Designing a nanobody against a YlxR family protein

The site on this YlxR family protein from Pseudomonadota posed a mixed chemical problem. Nonpolar side chains on short helices lay beside acidic residues and a basic C-terminal tail, so a binder had to cover greasy surface while accommodating charges of both signs.

Target sequence: MTAIKHVPLRTCAGTGQKHPQSALLRFVNVQGVPTPEVMLGATRAPGRGVYVLPTPEALAAAVKRKAFANRIKTNRPPVGWDEILPFLKNR

Starting nanobody sequence: DVQLVESGGGLVQAGGSLRLSCAASGFTFSDYPMYWGRQAPGKGREWVSGISEDGSKTAYASSVKGRFTISRDNAKNTLYLQMNNLKPEDTALYYCVKLDLYLDRRTLVLNKDNYWGQGTQVTVSS

Predicted starting complex, target first:
């Protein structure tokens, strides 16, 4: 057996639904601003994270639910969808 | 092999300007979004600015918006960061990043080909 067939699941903080971790952006506290770790140039940023589907709707819902304030202790708004979009390669 | 080589850093007085360059090789530069990050002494990494493959979409961290301008020249395989009205808080090691992150049927796929350069030091004196 290639040992583990299940993929770690995480709850999207915007929708409340579980998804494979690979389907979610992980936001971390960067000097008070929740920022997707992929924008830091590192494979894994230290500290607590908030997982959100990569859609503007999920991000907005996570803000409305105060997910970043609750999990990573910041009242500053996260990096917005318009700032994330240029980091996504077109296929 | 992917290589990213930053240049253009230096010592500058507050209020001054610098233009950073990132020379890219080993991949099809025009196929990838690019960005600038920075790391100040004793602080974690932060993103500064990003730009889409064709340059049509740009984004800036709030701390630099209005002062910094990202651009690219796909014919020269070069990424740029024009930094105006520099402040002591902008003192950091600046680095460019190639990410291979895309959506495949609403799933993020991160290829393991993430690369970043050694960086170029920017020091802003008051």
């Amino acid at each position: 057996m290639t040992a583990i067939k299940h993929v770690p699941l995480r709850t999207c903080a915007g929708t409340g639904q579980k998804h494979p971790q690979s389907a979610l952006l992980r936001f971390v506290n960067v000097q008070g601003v929740p920022t997707p770790e992929v924008m830091l140039g590192a494979t894994r940023a230290p500290g607590r994270g908030v997982y959100v589907l990569p859609t503007p709707e999920a991000l907005a819902a996570a803000v409305k639910r105060k997910a970043f304030a609750n999990r990573i202790k910041t009242n500053r708004p996260p990096v917005g969808w318009d700032e994330i979009l240029p980091f996504l390669k077109n296929r | 092999d992917v290589q990213l080589v930053e240049s253009g850093g230096g010592l500058v007085q507050a209020g001054g300007s610098l233009r950073l360059s990132c020379a890219a090789s080993g991949f099809t530069f025009s196929d990838y979004p690019m960005y600038w990050g920075r790391q100040a002494p004793g602080k974690g990494r932060e993103w500064v600015s990003g730009i889409s493959e064709d340059g049509s979409k740009t984004a800036y961290a709030s701390s630099v918006k209005g002062r910094f301008t990202i651009s690219r020249d796909n014919a020269k395989n070069t990424l740029y960061l024009q930094m105006n009205n520099l402040k002591p808080e902008d003192t950091a090691l600046y680095y460019c990043v190639k990410l291979d992150l895309y959506l495949d049927r609403r799933t993020l796929v991160l290829n393991k080909d993430n690369y970043w350069g050694q960086g170029t030091q920017v020091t802003v004196s008051s």

All structures were predicted, and every verdict on binding was computed from them rather than measured. Numbering ran sequentially along each chain, without an antibody scheme.

In the starting model, all three binding loops (CDR1, CDR2 and CDR3) and part of the framework touched the target. Each round made substitutions in the current lead, initially this nanobody.

Round 1. With Pro33Val in CDR1, predicted binding deteriorated. Proline had rested against target Phe87 and Lys89, and the variant could not be placed reliably. The ring may have both fitted this surface and held the loop in shape.

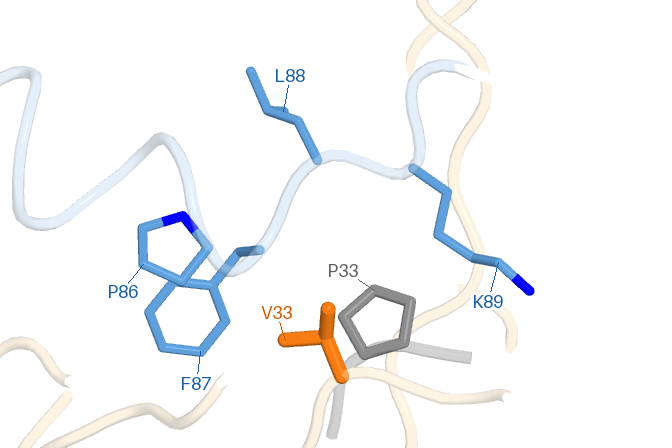
Pro33Val is shown with the old side chain gray, the new one orange, and target Pro86, Phe87, Leu88 and Lys89 blue. Only one of the repeated predictions is pictured each time, with dashes for its possible hydrogen bonds; the description keeps to bonds found in a majority of the models.

Round 2. The binder carrying Asp31Leu in CDR1 and Gly50Phe in CDR2 was predicted to bind far more weakly. Asp31 had only grazed target Lys89, and Gly50 target Pro86 and Phe87. No dependable arrangement emerged. Crowding by the new ring was plausible, but the two effects could not be separated.

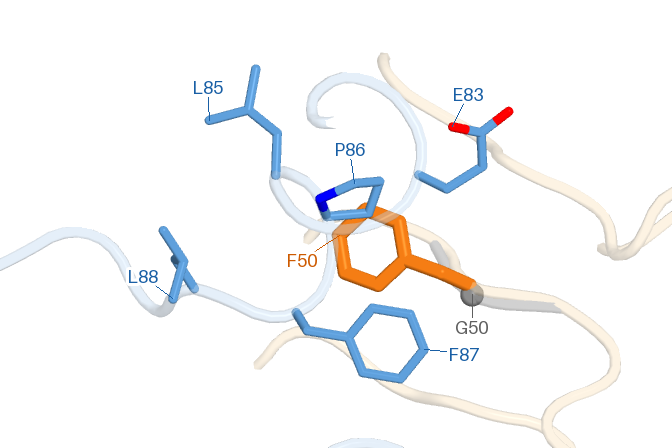
Gly50Phe is overlaid on the earlier pose, near target Glu83, Pro86 and Phe87.

Round 3. Leu101Thr in CDR3 was a loss for modelled binding. Leucine had contacted target Val38 and Leu88 while its backbone hydrogen-bonded to that of target Lys89. The variant's placement was uncertain, but a smaller, polar threonine probably covered this greasy patch poorly.

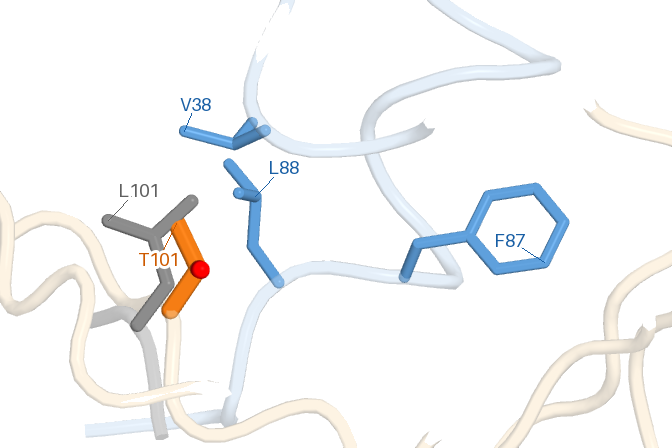
Leu101Thr is shown beside target Val38, Phe87 and Leu88.

Round 4. Gly50Asn with Leu99Phe in CDR3 severely compromised predicted affinity. Both original residues had lightly touched target Phe87, with Leu99 also brushing target Val38. Either larger replacement might have lacked room, though no trustworthy complex showed this. The starting design remained the current lead.

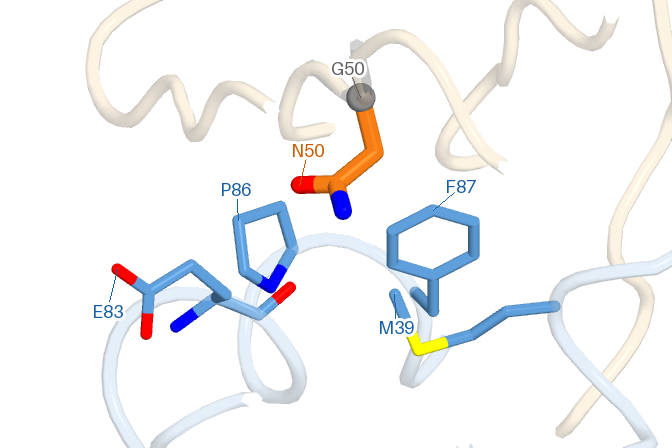
Gly50Asn is overlaid on the earlier pose, near target Met39, Pro86 and Phe87.

Round 5. The Leu103Phe variant, altered in CDR3, was predicted to associate more readily and became the current lead. Leucine had touched target Pro54 and Leu88. Phenylalanine lay against target Pro54 and Thr55 and formed a hydrogen bond between its backbone and that of target Lys89. Binder Arg105 gained contact with target Thr55 and a salt bridge to target Glu57, although binder Lys65 lost its bridge to target Glu83. The broader ring may have reseated the loop favorably.

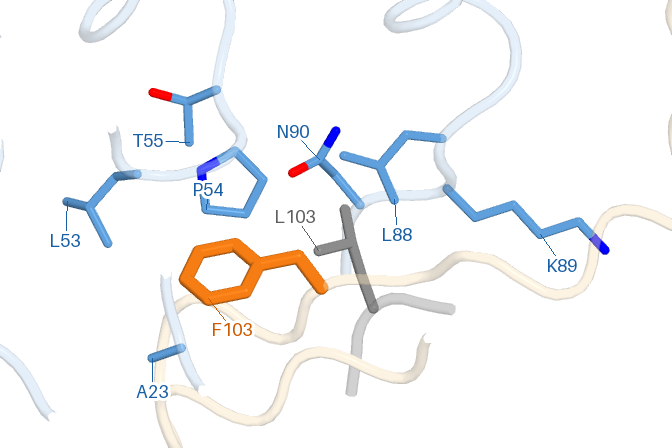
Leu103Phe is shown with target Pro54, Thr55, Leu88 and Lys89.

Round 6. Leu110Phe in CDR3 greatly destabilized the modelled complex. Leucine had nestled against target Ala23, Leu24 and Pro54. The variant found no convincing position, perhaps because this spot could not accommodate a rigid aromatic ring.

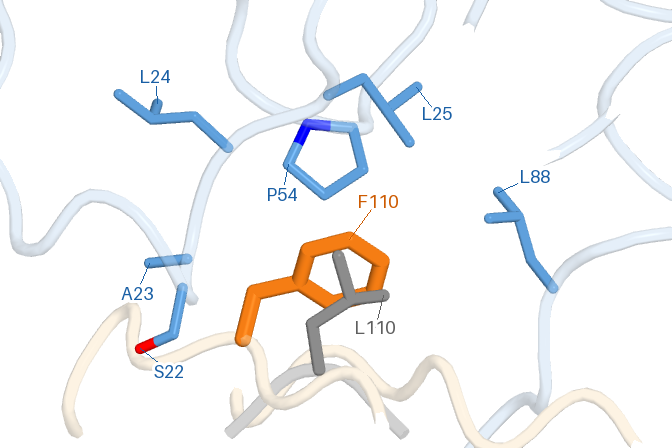
Leu110Phe is shown with target Ala23, Leu24 and Pro54.

Round 7. With Leu110Val, predicted binding deteriorated sharply, and the binding geometry was again unresolved. Valine may have been too short to reach the same three target residues. Losses with both larger and smaller nonpolar side chains suggested that leucine's shape mattered.

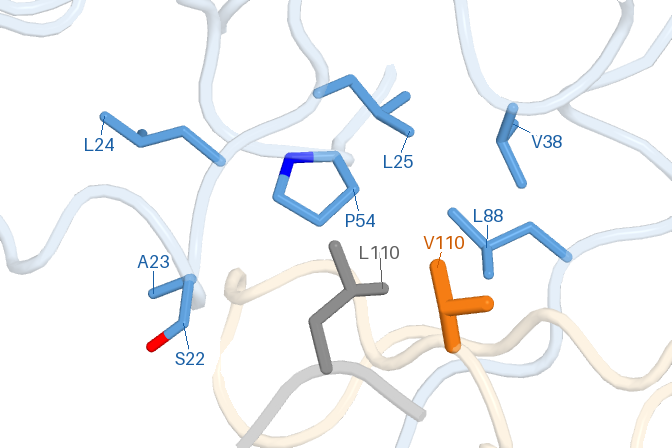
Leu110Val is overlaid on the earlier pose, near target Ala23, Leu24 and Pro54.

Round 8. The binder with Tyr35Lys in CDR1 and Arg105His in CDR3 was expected to bind far more weakly. Tyr35 had been skimming target Val38 and Met39, while Arg105 paired with target Glu57. New contacts could not be assigned. A charge beside nonpolar surface, a forfeited salt bridge, or both could have been responsible.

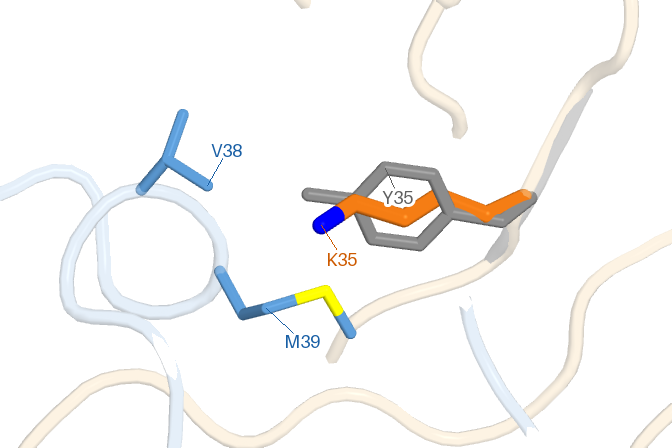
Tyr35Lys is overlaid on the earlier pose, beside target Val38 and Met39.

Round 9. Gly50Tyr was a large loss for computed binding. Glycine had made only glancing contact with target Phe87, and the variant had no credible docking. All three replacements tried here, this one in isolation, were consistent with a space too tight for added bulk. Sparse contacts need not mean spare room.

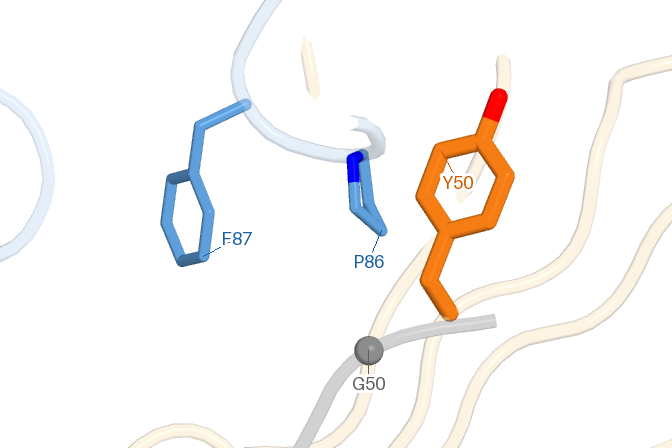
Gly50Tyr is shown beside target Pro86 and Phe87.

Round 10. Arg105Asp severely compromised predicted affinity. Arginine had leaned on target Thr55 and bridged to target Glu57. Although the model gave no firm placement, a shorter, negative side chain would likely have exchanged that attraction for repulsion.

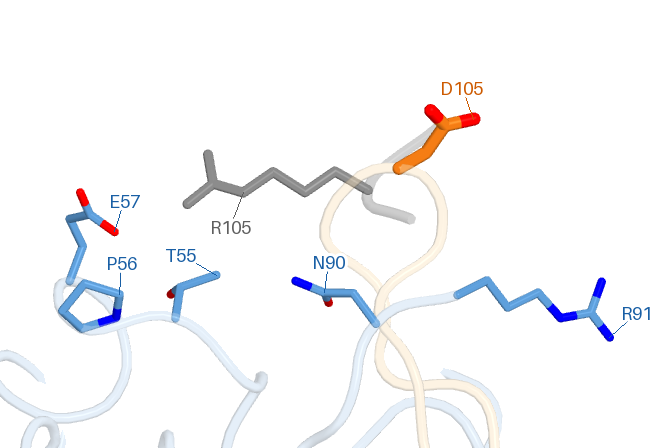
Arg105Asp is shown with target Thr55, Pro56 and Glu57.

Round 11. The variant combining Leu99Asn and Arg105His was predicted to associate far less readily. It put a polar amide where leucine had covered target Phe87, and a mostly neutral histidine where arginine had paired with target Glu57. Either could have hurt, and no reliable structure resulted. The round 5 design remained the current lead.

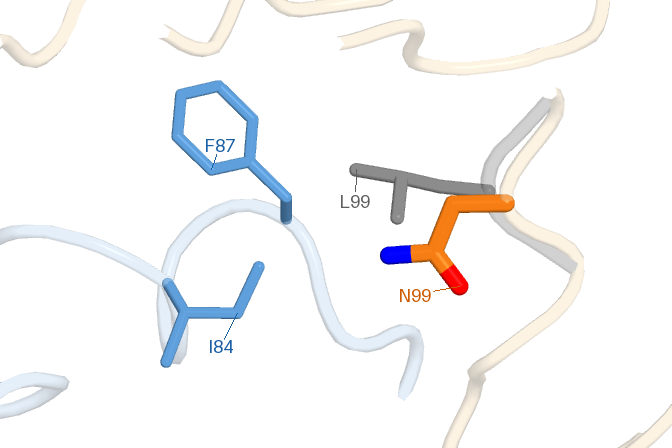
Leu99Asn is overlaid on the earlier pose, near target Ile84 and Phe87.

Round 12. Tyr32Asp and Tyr35Met, both in CDR1, greatly stabilized the modelled complex and were carried forward. Tyr32 had lacked a steady partner in the current lead, whereas aspartate formed a salt bridge with target Lys89. Tyr35 had only brushed target Val38 and Met39, whereas methionine settled against target Met39 and Phe87. Binder Glu53 also gained a bridge to target Arg91, while binder Tyr102 lost contact with target Lys89 and Arg91. Charge pairing and flexible nonpolar packing both plausibly helped, but neither substitution was tested alone.

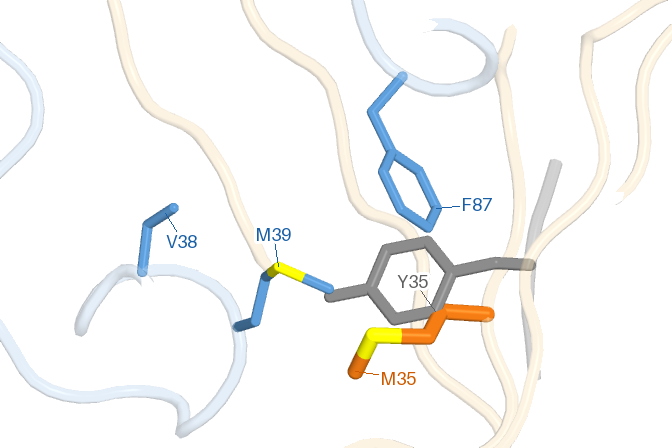
Tyr35Met is shown with target Val38, Met39 and Phe87.

Round 13. With Asp32Tyr and, in CDR2, Ala59His, predicted binding deteriorated greatly. The restored tyrosine lost the bridge to target Lys89, and binder Glu53 lost its bridge to target Arg91. Alanine had touched target Glu83 and Pro86. Histidine instead met target Asp82 and Glu83, hydrogen-bonding to the Asp82 backbone. The cost could have come from lost charge pairs, added bulk, or both.

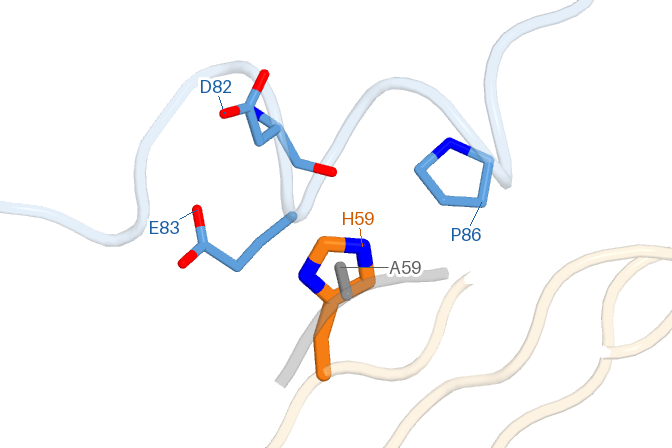
Ala59His is shown with target Asp82, Glu83 and Pro86.

Round 14. The binder with Leu101Trp and Lys112Ile, both in CDR3, was predicted to bind far more weakly. Tryptophan kept leucine's nonpolar partners and added target Met39, but lost a backbone hydrogen bond with target Phe87. Isoleucine still touched target Val38 but lacked lysine's hydrogen bond to the target Leu24 backbone. The extra nonpolar contact apparently did not compensate, though neither substitution could be singled out.

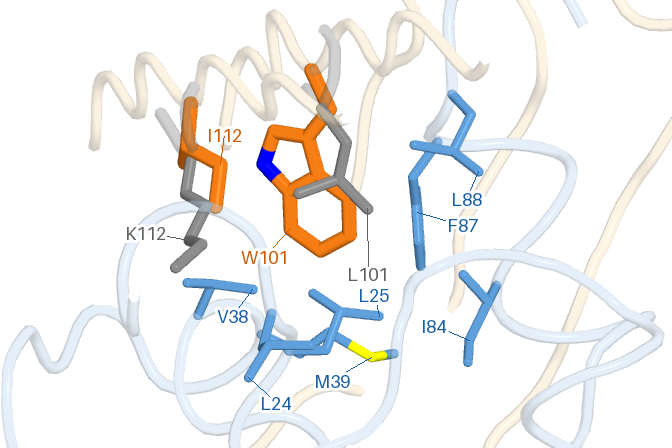
Leu101Trp and Lys112Ile are shown with target Leu24, Val38, Met39 and Phe87.

Round 15. Leu110Ser with Lys112Gly was a large loss for modelled binding. Leu110 had contacted target Ala23, Leu25 and Pro54 and shared a backbone hydrogen bond with target Ser22, while Lys112 had engaged target Leu24 and Val38. Neither small replacement kept a steady contact, suggesting that this stretch of CDR3 had lost its grip.

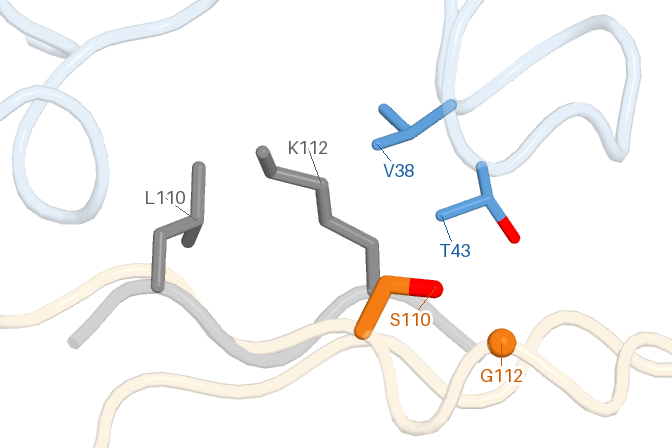
Leu110Ser and Lys112Gly are shown near target Val38 and Thr43, with the old binder overlaid on the new pose.

Round 16. Ala59Gly severely compromised predicted affinity. Alanine had fitted against target Glu83 and Pro86, while glycine scarcely reached Glu83. That small contact change did not fully explain so large an effect, and added backbone flexibility may have contributed.

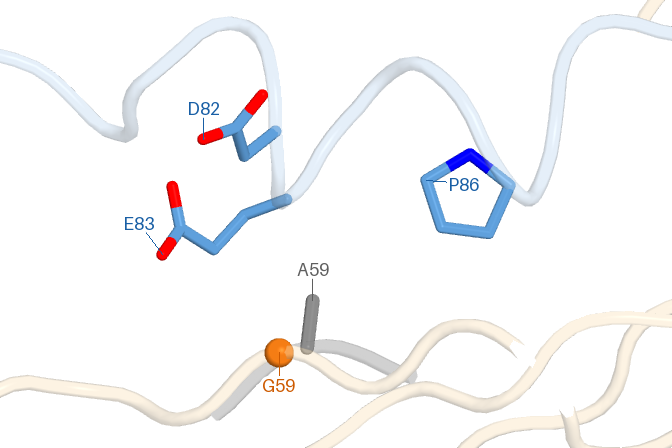
Ala59Gly is shown with target Asp82, Glu83 and Pro86.

The best design overall came from round 12. It carried Tyr32Asp, Tyr35Met and Leu103Phe and was predicted to bind far better than the starting nanobody.

Final sequence: DVQLVESGGGLVQAGGSLRLSCAASGFTFSDDPMMWGRQAPGKGREWVSGISEDGSKTAYASSVKGRFTISRDNAKNTLYLQMNNLKPEDTALYYCVKLDLYFDRRTLVLNKDNYWGQGTQVTVSS

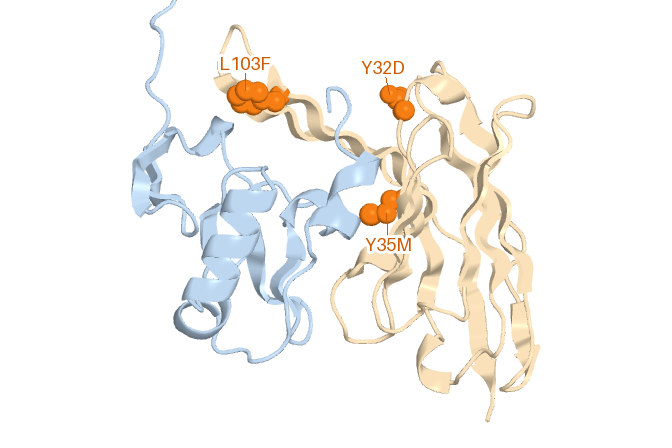
The final complex is shown with the target pale blue, the binder pale orange, and the side chains changed by Tyr32Asp, Tyr35Met and Leu103Phe as orange spheres.

The predictions favored a closely fitted nonpolar center, with binder Pro33, Met35, Leu99 and Leu101 covering the patch around target Val38, Met39 and Phe87. They preferred leucine at binder position 110 against target Ala23 and Pro54, alanine at 59 against target Pro86, and phenylalanine at 103, although that residue's final contact was a backbone hydrogen bond to target Asn90.

Around this center, the favored design placed acidic Asp32, Glu53 and Asp100 opposite target Lys89 and Arg91, and used Leu101, Leu110 and Lys112 to hydrogen-bond to the target backbone. Support for binder Asp32, Met35, Leu99 and Lys112 came only from paired substitutions. The predictions argued against bulk at binder position 50, a small polar residue at 101, resizing 59 or 110, and replacing Arg105 with an acid, even though that arginine was not among the final contacts.